# Side-chain swaps in an antibody Fv against an XRE family regulator

The starting design is an antibody Fv modelled against an XRE family DNA-binding transcriptional regulator from Eubacteriales. The target sequence may be just one domain of that protein. Nothing here has been tested at the bench: structures and changes in binding alike come from computation.

Target: MAVSYKRLWKLLVDYEMSKADLRKKADIAPNTMTKLRKNEYVAMAILSRICKALDADYGQIMEYVPDDEISDEIIQDGEQR

Starting design: VH: QVQLQESGPGLVKPSETLSLTCTVSGFSVNDGFKHWVRQAPGKGLEWLGVIHSDGDTYYNTPFTSRLTISVDTSKNQFSLKLSSVTAADTAVYYCARFRPDEPEHWGQGTLVTVSS VL: EIVLTQSPDFQSVTPKEKVTITCRASQSVGTLLHWYQQKPDQSPKLLIKHASTLESGIPSRFSGSGSGTDFTLTINSLEAEDAATYYCQQASGGLRTFGQGTKLEIK

Computed backbone of the complex, before any changes:
Amino acid sequence: MAVSYKRLWKLLVDYEMSKADLRKKADIAPNTMTKLRKNEYVAMAILSRICKALDADYGQIMEYVPDDEISDEIIQDGEQR
Amino acid sequence: QVQLQESGPGLVKPSETLSLTCTVSGFSVNDGFKHWVRQAPGKGLEWLGVIHSDGDTYYNTPFTSRLTISVDTSKNQFSLKLSSVTAADTAVYYCARFRPDEPEHWGQGTLVTVSS
Amino acid sequence: EIVLTQSPDFQSVTPKEKVTITCRASQSVGTLLHWYQQKPDQSPKLLIKHASTLESGIPSRFSGSGSGTDFTLTINSLEAEDAATYYCQQASGGLRTFGQGTKLEIK
């Protein structure tokens, strides 16, 4: 998929919010959270609920990843392991 | 009543691994965000890293190659390992636990000296 | 990467005076800026979270303001027990960074 949710996970750390806390606040199904962790596409309605729950814009929770980089790229932030 | 207590050796030799444990009571160690912060004598606070309730870790940039934070659920503890230490790693080490909309809880801190 | 610079590094103050401490971030942190108090031989204590939200149990003489890169902690009427070192902390991008600290002493 041509998307990364790395920014979302960092934003949760900023707020001391767990993924379970996000699911409850944004009314997200567990299988949708699995898609988010796998950097798969989800409906815009789900992304809008996440933005509302975090008082954020779409660019704060996701970013475009060029297709030629996705299959081989593991996003290894020097901060996350 | 939530309590955190740091423990471990007060003296570590250079090039060895600094190992500390934070024992928690009043909550499950898997709950909340577990942080390590240190303070060199006479200096300011330095954030080291965090381990989440789901096991994901985030480390401050200078420590990404040397630092490991982990959880032992059976003992209700979380731990710090810092490899290849030098005198610059001499500090008071604090463990802490945070959650949204709850008070922060900190341990009392433990001094670790890196010296031959 | 984000550096927080506090001002002043040290201030000696008279009780009942207003004290202002500033914190400047090297890049925008939005409102993800917290203030801590630390007394000698004690662990840090959260005063203000998210730039301006007073933590439960903290006296109302403490207040915070700012967003982006410029932040201020204010103590409206200093009391003797407020002698301590104060740190700003940013919590942006999945990381935390502390400022260098501001030490307040009572005259």

Numbering runs sequentially along each chain, with no antibody scheme applied. Binder residues carry the prefix VH or VL, and residues without one belong to the target.

The Fv sits over a short target loop, Glu16 to Ser18, and the helices on either side. VH Phe33, VH Phe98 and VH Pro100 rest against the loop, while Glu16 takes a hydrogen bond from VH His35 and forms a salt bridge with VL Arg96. On one side, VL meets Val13, Asp14 and Tyr15. On the other, VH Asp54 pairs with Lys19 and Arg37, VH Asp56 with Lys19, and VH Arg99 with Asp21. The end of CDR-H2 and the adjoining framework reach the target's C-terminal tail.

Each trial is compared with the parent sequence, meaning the best design up to that point.

## Trial 1: VH S53D + VL G93N

With VH S53D + VL G93N, computed binding goes up. In CDR-H2, VH Ser53 only grazes Ser18, whereas the aspartate settles against it. In CDR-L3, VL Asn93 keeps the backbone hydrogen bond that glycine makes to Asp14. The closer fit at Ser18 may help, but the swaps arrive together and neither can take the credit alone. Both enter the parent sequence.

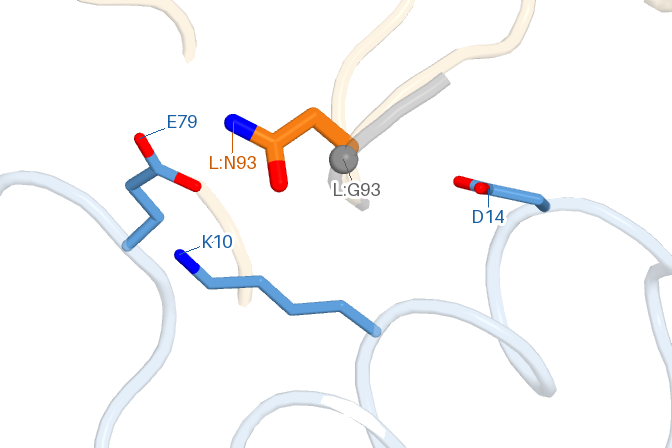
VL G93N is shown with the old residue in gray, the new one in orange, and target Lys10, Asp14 and Glu79 in blue. Only one of the repeated predictions is pictured each time, with dashes for its possible hydrogen bonds; only those that persist from model to model count as bonds in the text.

## Trial 2: VL N93W

VL N93W is disfavored by the calculation and is dropped. The hydrogen bond to Asp14 survives, as it comes from the binder's backbone, but across the interface VH Asp53 loses its contact with Ser18. The bulky indole may shift how the whole Fv sits.

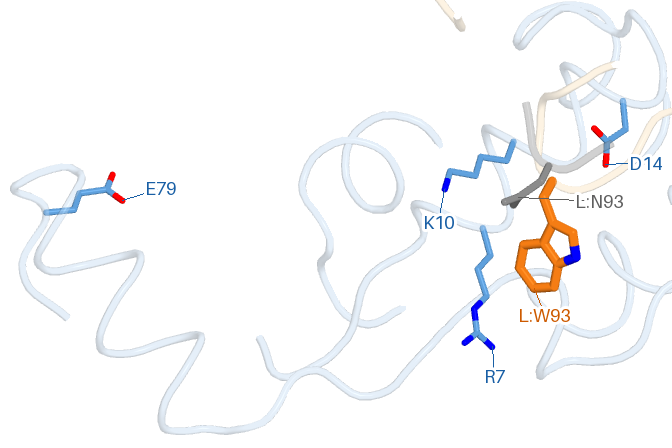
VL N93W appears with target Arg7, Lys10, Asp14 and Glu79.

## Trial 3: VL R96K

The CDR-L3 swap VL R96K is predicted to destabilize the complex, so arginine stays. Both side chains form a salt bridge with Glu16 and a hydrogen bond to the backbone of Val13, so the contacts do not explain the difference. Arginine's broad, flat guanidinium group may serve both partners with better geometry than lysine's amine.

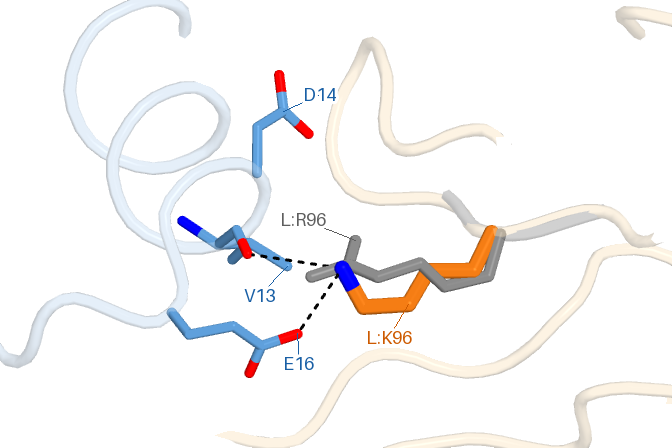
Target Val13, Asp14 and Glu16 are drawn around VL R96K.

## Trial 4: VH H52D

VH H52D makes the design far more likely to bind, by the model. The histidine, in CDR-H2, hardly reaches Val13 and Lys19, while the aspartate forms a salt bridge with Lys19. Its neighbor VH Asp53 also comes to lie against Lys19 and gains hydrogen bonds to the backbone of Lys19 and Ala20.

These target residues begin a helix, where exposed backbone NH groups make natural partners for a carboxylate. The smaller, acidic residue therefore seems both to add a charge pair and to let its neighbor cap the helix. The swap is carried forward.

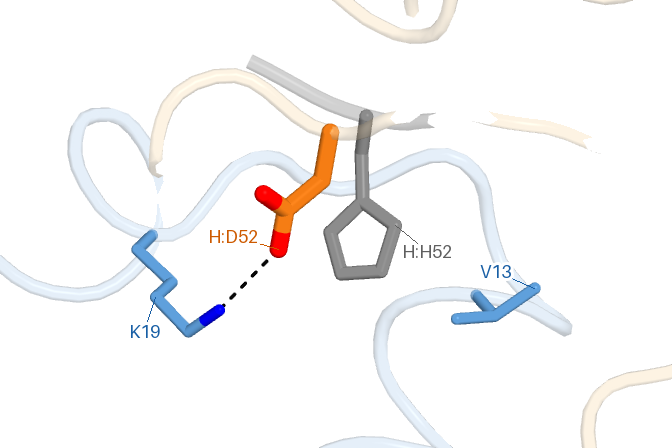
VH H52D is seen with target Val13 and Lys19.

## Trial 5: VH D56T + VL A91Y

Together, VH D56T + VL A91Y are predicted to be severely damaging, and neither is kept. VH Asp56 pairs with Lys19 and leans on Gln80, but threonine retains only a faint touch of Lys19. VL Tyr91 presses against Asp14, which the alanine scarcely meets. Elsewhere, packing is lost between VH Asp53 and Lys19, VH Asp54 and Arg37, and VL Leu32 and Tyr15. The missing charge, the added bulk or both could be responsible.

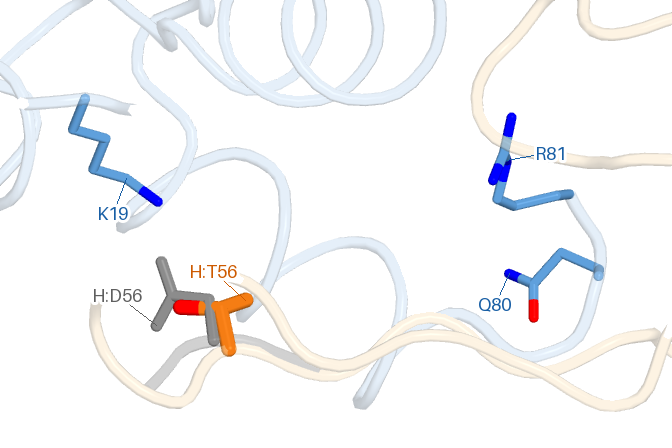
VH D56T is shown with target Lys19, Gln80 and Arg81.

## Trial 6: VH P100N

VH P100N is predicted to be tolerated, with no clear gain. The CDR-H3 proline lies against Glu16 and Met17, whereas asparagine makes a main-chain hydrogen bond with the backbone of Glu16. Replacing proline frees a backbone NH, and the new bond plausibly offsets the lost packing. The parent sequence keeps proline.

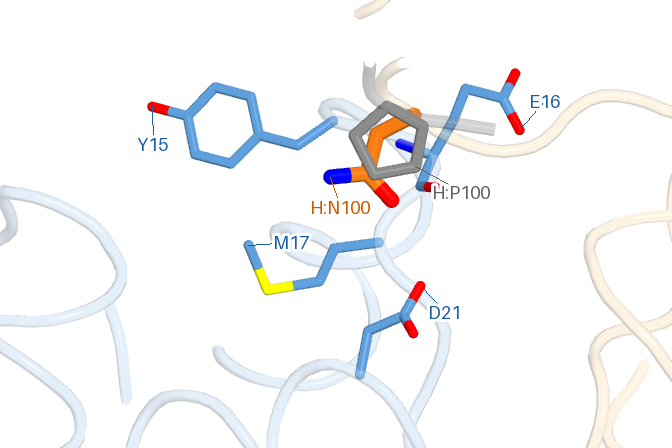
VH P100N appears alongside target Tyr15, Glu16, Met17 and Asp21.

## Trial 7: VL L32N

Computed binding holds about level with VL L32N. The CDR-L1 leucine covers Asp14 and Tyr15, while asparagine only skims them, and VL Arg96 stops packing against Val13. This packing apparently contributes little, though leucine is retained.

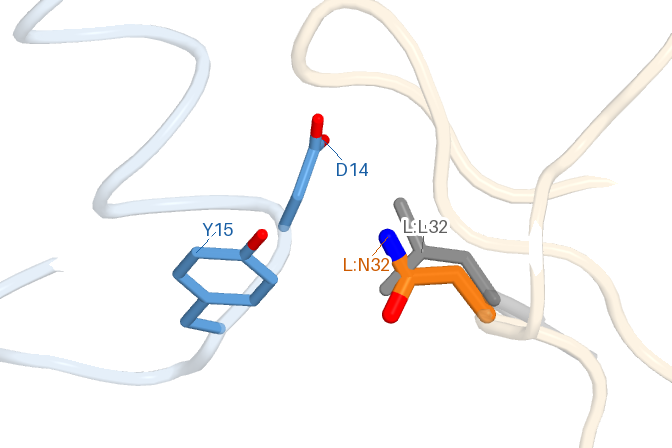
VL L32N is drawn with target Asp14 and Tyr15.

## Trial 8: VH F98W

The calculation neither favors nor disfavors VH F98W. Either aromatic ring in this CDR-H3 position rests on Glu16, so there seems to be room for the larger one but no new partner for it. Phenylalanine stays.

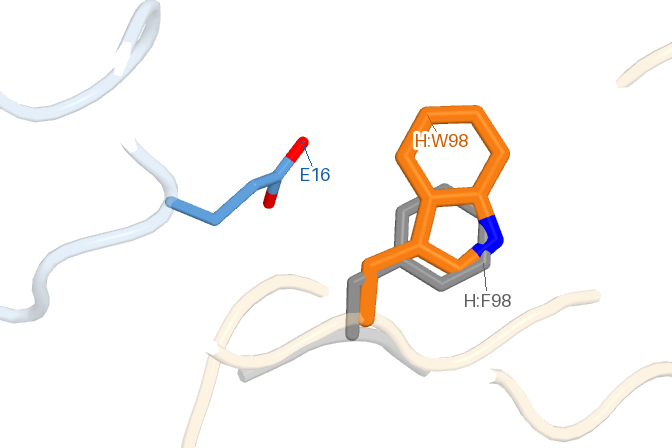
VH F98W is shown beside target Glu16.

## Trial 9: VL S92K

VL S92K leaves the design about as likely to bind, by the model, and is not adopted. A lysine near Asp14 might be expected to form a salt bridge, but like the CDR-L3 serine it replaces, it makes only glancing contact. Nearby opposite charges do not necessarily pair.

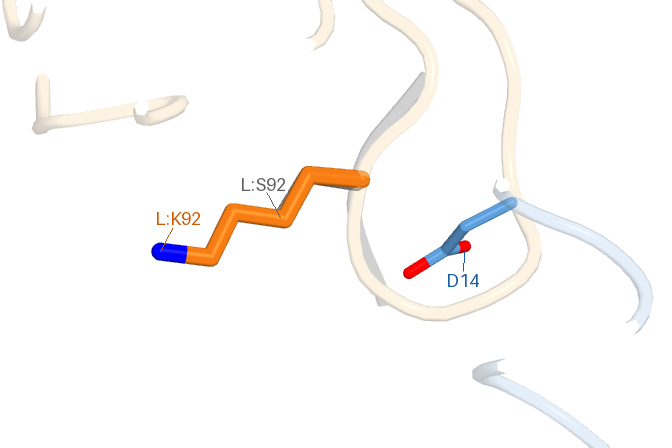
VL S92K appears with target Asp14.

## Trial 10: VL S92Q

VL S92Q is predicted to be roughly neutral. Glutamine offers a long, uncharged side chain that can form hydrogen bonds, yet it engages Asp14 no more than serine does. The position appears peripheral, and the parent sequence is unchanged.

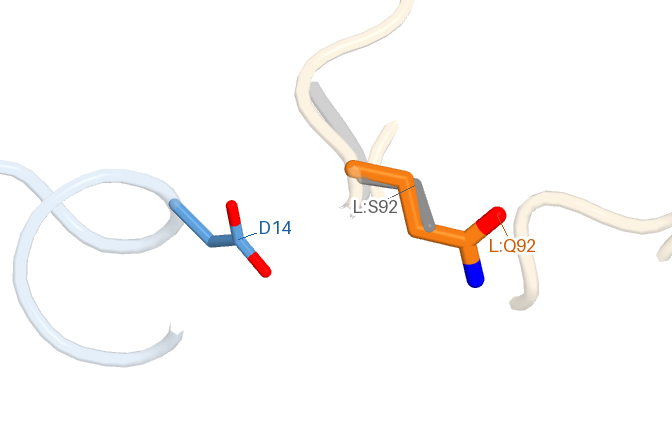
Target Asp14 is drawn next to VL S92Q.

## Trial 11: VH D56E + VL G94Y

Computed binding goes down with VH D56E + VL G94Y, so the pair is set aside. VH Glu56 finds no stable partner, giving up the aspartate's hold on Lys19 and Gln80, and VH Asp54 loses its packing against Arg37. In CDR-L3, VL Tyr94 keeps glycine's backbone bond to Asp14 and adds contact with Lys10 and Val13. Either swap could be at fault, but the added packing evidently does not make up for the losses.

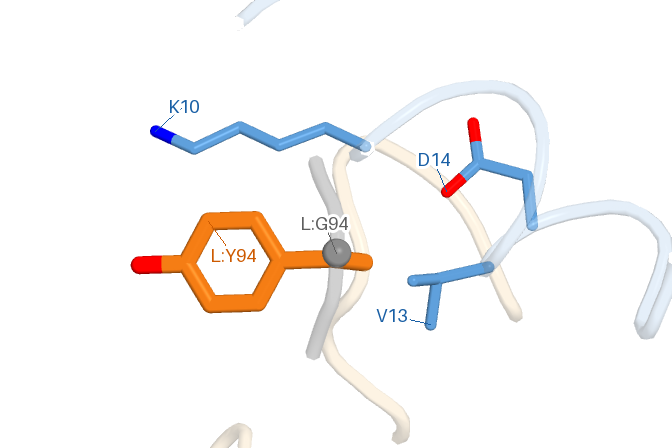
VL G94Y is shown with target Lys10, Val13 and Asp14.

## Trial 12: VL G94R

VL G94R is predicted to destabilize the complex greatly. Arginine preserves the backbone bond to Asp14 and lies against Lys10 and Val13, but it brings its positive charge close to that of Lys10. Meanwhile VH Asp52 loses its salt bridge to Lys19, and VH Asp53 loses both its packing and its hydrogen bond with that residue. Repulsion and bulk probably push the Fv out of position, disturbing CDR-H2 from a distance. Glycine remains.

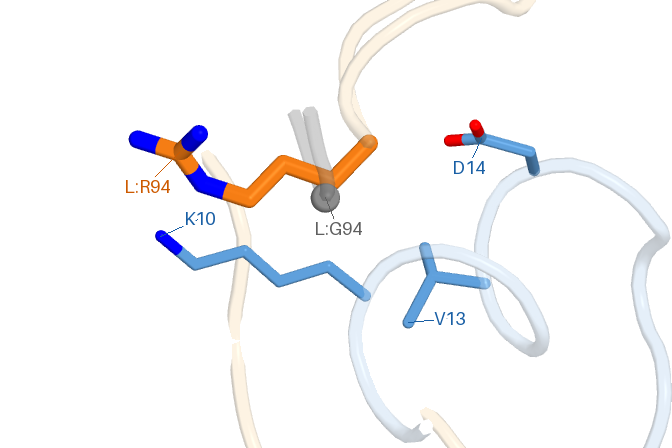
VL G94R is seen with target Lys10, Val13 and Asp14.

## Trial 13: VH F33L

The CDR-H1 swap VH F33L is predicted to be advantageous and joins the parent sequence. Phenylalanine touches Val13, Glu16, Met17 and Ser18. Leucine keeps all but Met17, and VL Arg96 loses a hydrogen bond to the backbone of Asp14. Since contacts are only lost, they do not account for the gain. One possibility is that the smaller side chain fits against the loop with less strain.

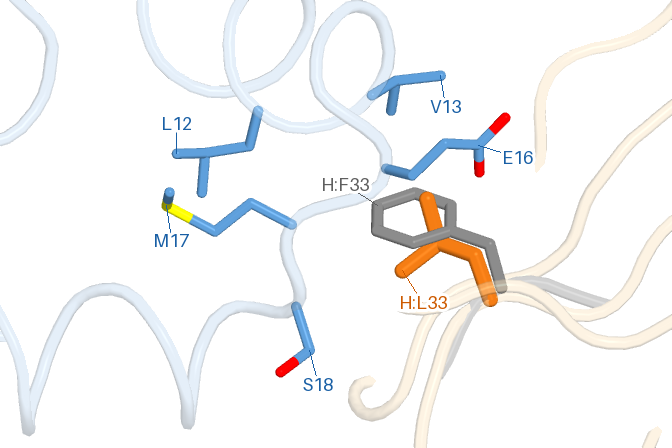
VH F33L is drawn with target Leu12, Val13, Glu16, Met17 and Ser18.

## Trial 14: VH V50Y + VL G94N

VH V50Y + VL G94N is strongly disfavored by the calculation, and both swaps are discarded. In CDR-H2, tyrosine presses on Val13, which VH Val50 hardly reaches. VL Asn94 adds contact with Lys10 and Val13 while keeping the backbone bond to Asp14.

The surrounding interface rearranges. VH Asp56 gains a salt bridge to Arg37 and VH Pro100 meets Asp21, but VH Leu33 leaves Val13 and VH Asp54 loses its salt bridge to Lys19. Crowding around Val13 is a reasonable inference, though each swap's share is unknown.

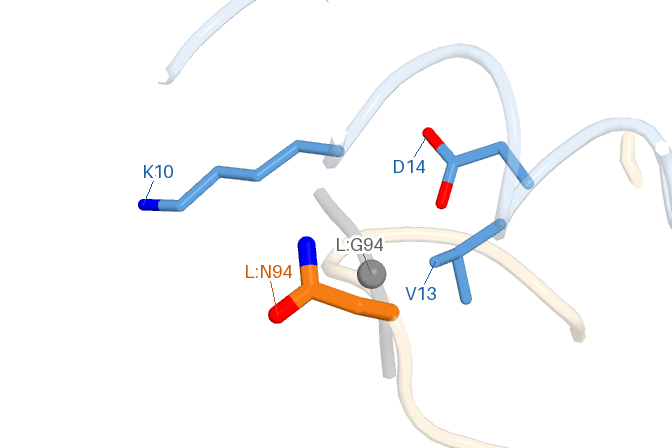
Target Lys10, Val13 and Asp14 accompany VL G94N.

## Trial 15: VH D53Q

With VH D53Q, the design is less likely to bind, by the model. Glutamine stays against Ser18 and adds a hydrogen bond to it, but gives up aspartate's contact with Lys19 and its bonds to the backbone of Lys19 and Ala20. VH Asp54 also stops packing against Lys19. This supports the idea that a short carboxylate suits the start of the helix, and aspartate is kept.

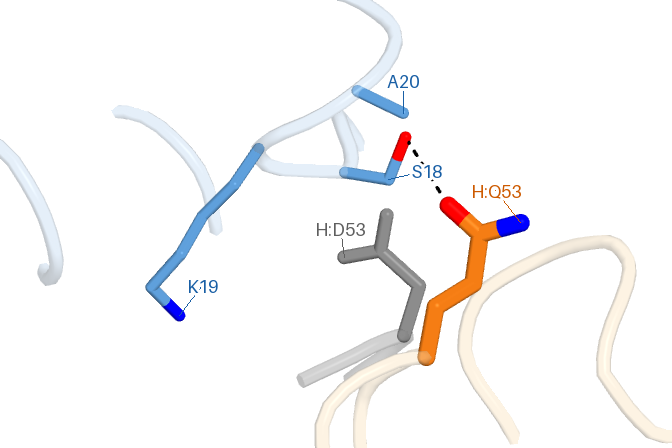
VH D53Q is shown with target Ser18, Lys19 and Ala20.

## Trial 16: VL T53K + VL S92H

VL T53K + VL S92H leaves computed binding about where it is. In CDR-L2, neither VL Thr53 nor its lysine replacement has a lasting contact with the target, and VL His92 merely brushes Asp14, as serine does. Both positions seem too marginal to matter, and neither swap is carried forward.

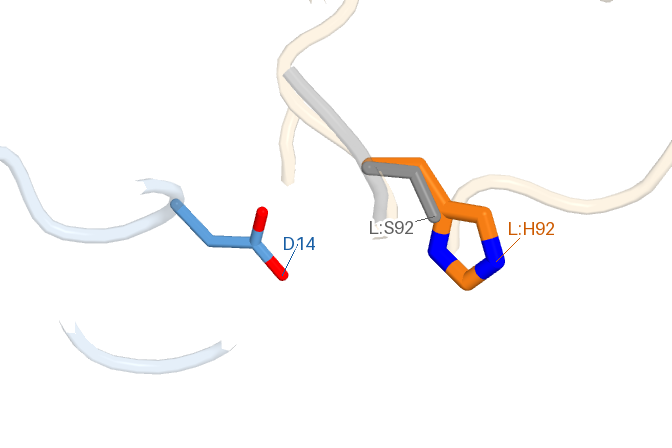
VL S92H is pictured beside target Asp14.

## Trial 17: VL H50M

VL H50M is predicted neither to stabilize nor to destabilize the complex appreciably. In the parent sequence this CDR-L2 histidine only grazes Tyr15, and methionine does the same. A more hydrophobic side chain presumably gains little without closer contact, and histidine stays.

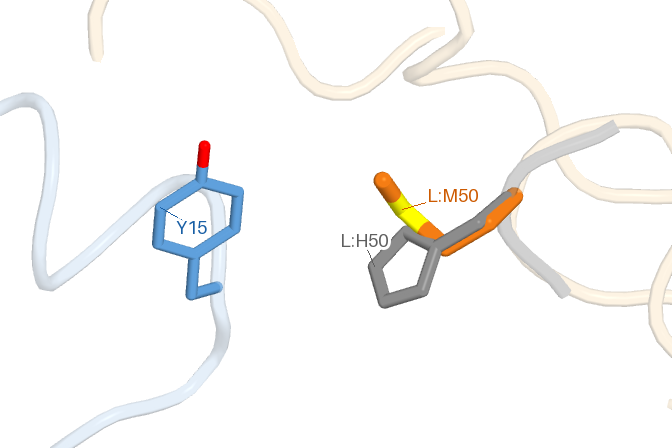
VL H50M appears with target Tyr15.

## Trial 18: VH D56E

On its own, VH D56E is predicted to be tolerated, with too little change to replace the parent sequence. Glutamate reproduces aspartate's salt bridge to Lys19 and its hydrogen bond and packing with Gln80, while VH Tyr58 gains contact with Lys10. This points to VL G94Y as the likelier cause of the loss in trial 11, although the parent sequence has since acquired VH F33L.

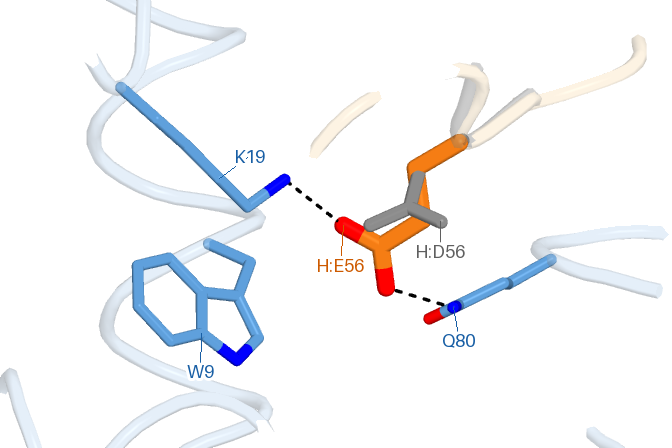
VH D56E is drawn with target Trp9, Lys19 and Gln80.

## The resulting design

The best design overall carries VH F33L + VH H52D + VH S53D + VL G93N. By the model, it is far more likely to bind than the starting design, and its interface is predicted with confidence.

Final design: VH: QVQLQESGPGLVKPSETLSLTCTVSGFSVNDGLKHWVRQAPGKGLEWLGVIDDDGDTYYNTPFTSRLTISVDTSKNQFSLKLSSVTAADTAVYYCARFRPDEPEHWGQGTLVTVSS VL: EIVLTQSPDFQSVTPKEKVTITCRASQSVGTLLHWYQQKPDQSPKLLIKHASTLESGIPSRFSGSGSGTDFTLTINSLEAEDAATYYCQQASNGLRTFGQGTKLEIK

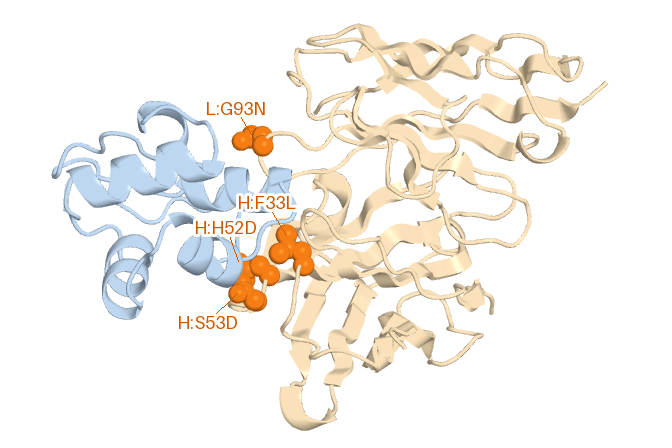
The whole final complex shows the target in pale blue and the binder in pale orange, with side chains that differ from the start as orange spheres.

## What this target wants from a binder

Above all, the predictions favor an acidic CDR-H2 around Lys19. VH Asp52, VH Asp54 and VH Asp56 all pair with that lysine, VH Asp54 also engages Arg37, and VH Asp53 bonds to the backbone at the start of the helix. Aspartate is much preferred to histidine at VH 52 and also outperforms glutamine at VH 53, while either acid serves at VH 56.

At the central loop, the modelled interface holds Glu16 through VH His35 and VL Arg96, where lysine is an inferior substitute despite its matching charge. A medium-sized hydrophobic residue, leucine, is favored over phenylalanine at VH 33. The swaps tried at VH 98 and 100 and at VL 32, 50, 53 and 92 make little predicted difference.

Along the helix bearing Lys10, Val13 and Asp14, the predictions favor a compact CDR-L3 that bonds to Asp14 through its backbone, with asparagine rather than tryptophan at VL 93 and glycine at VL 94. They argue against extra bulk around Val13, a positive charge beside Lys10, and changes that add local packing at the cost of the salt bridges to Lys19.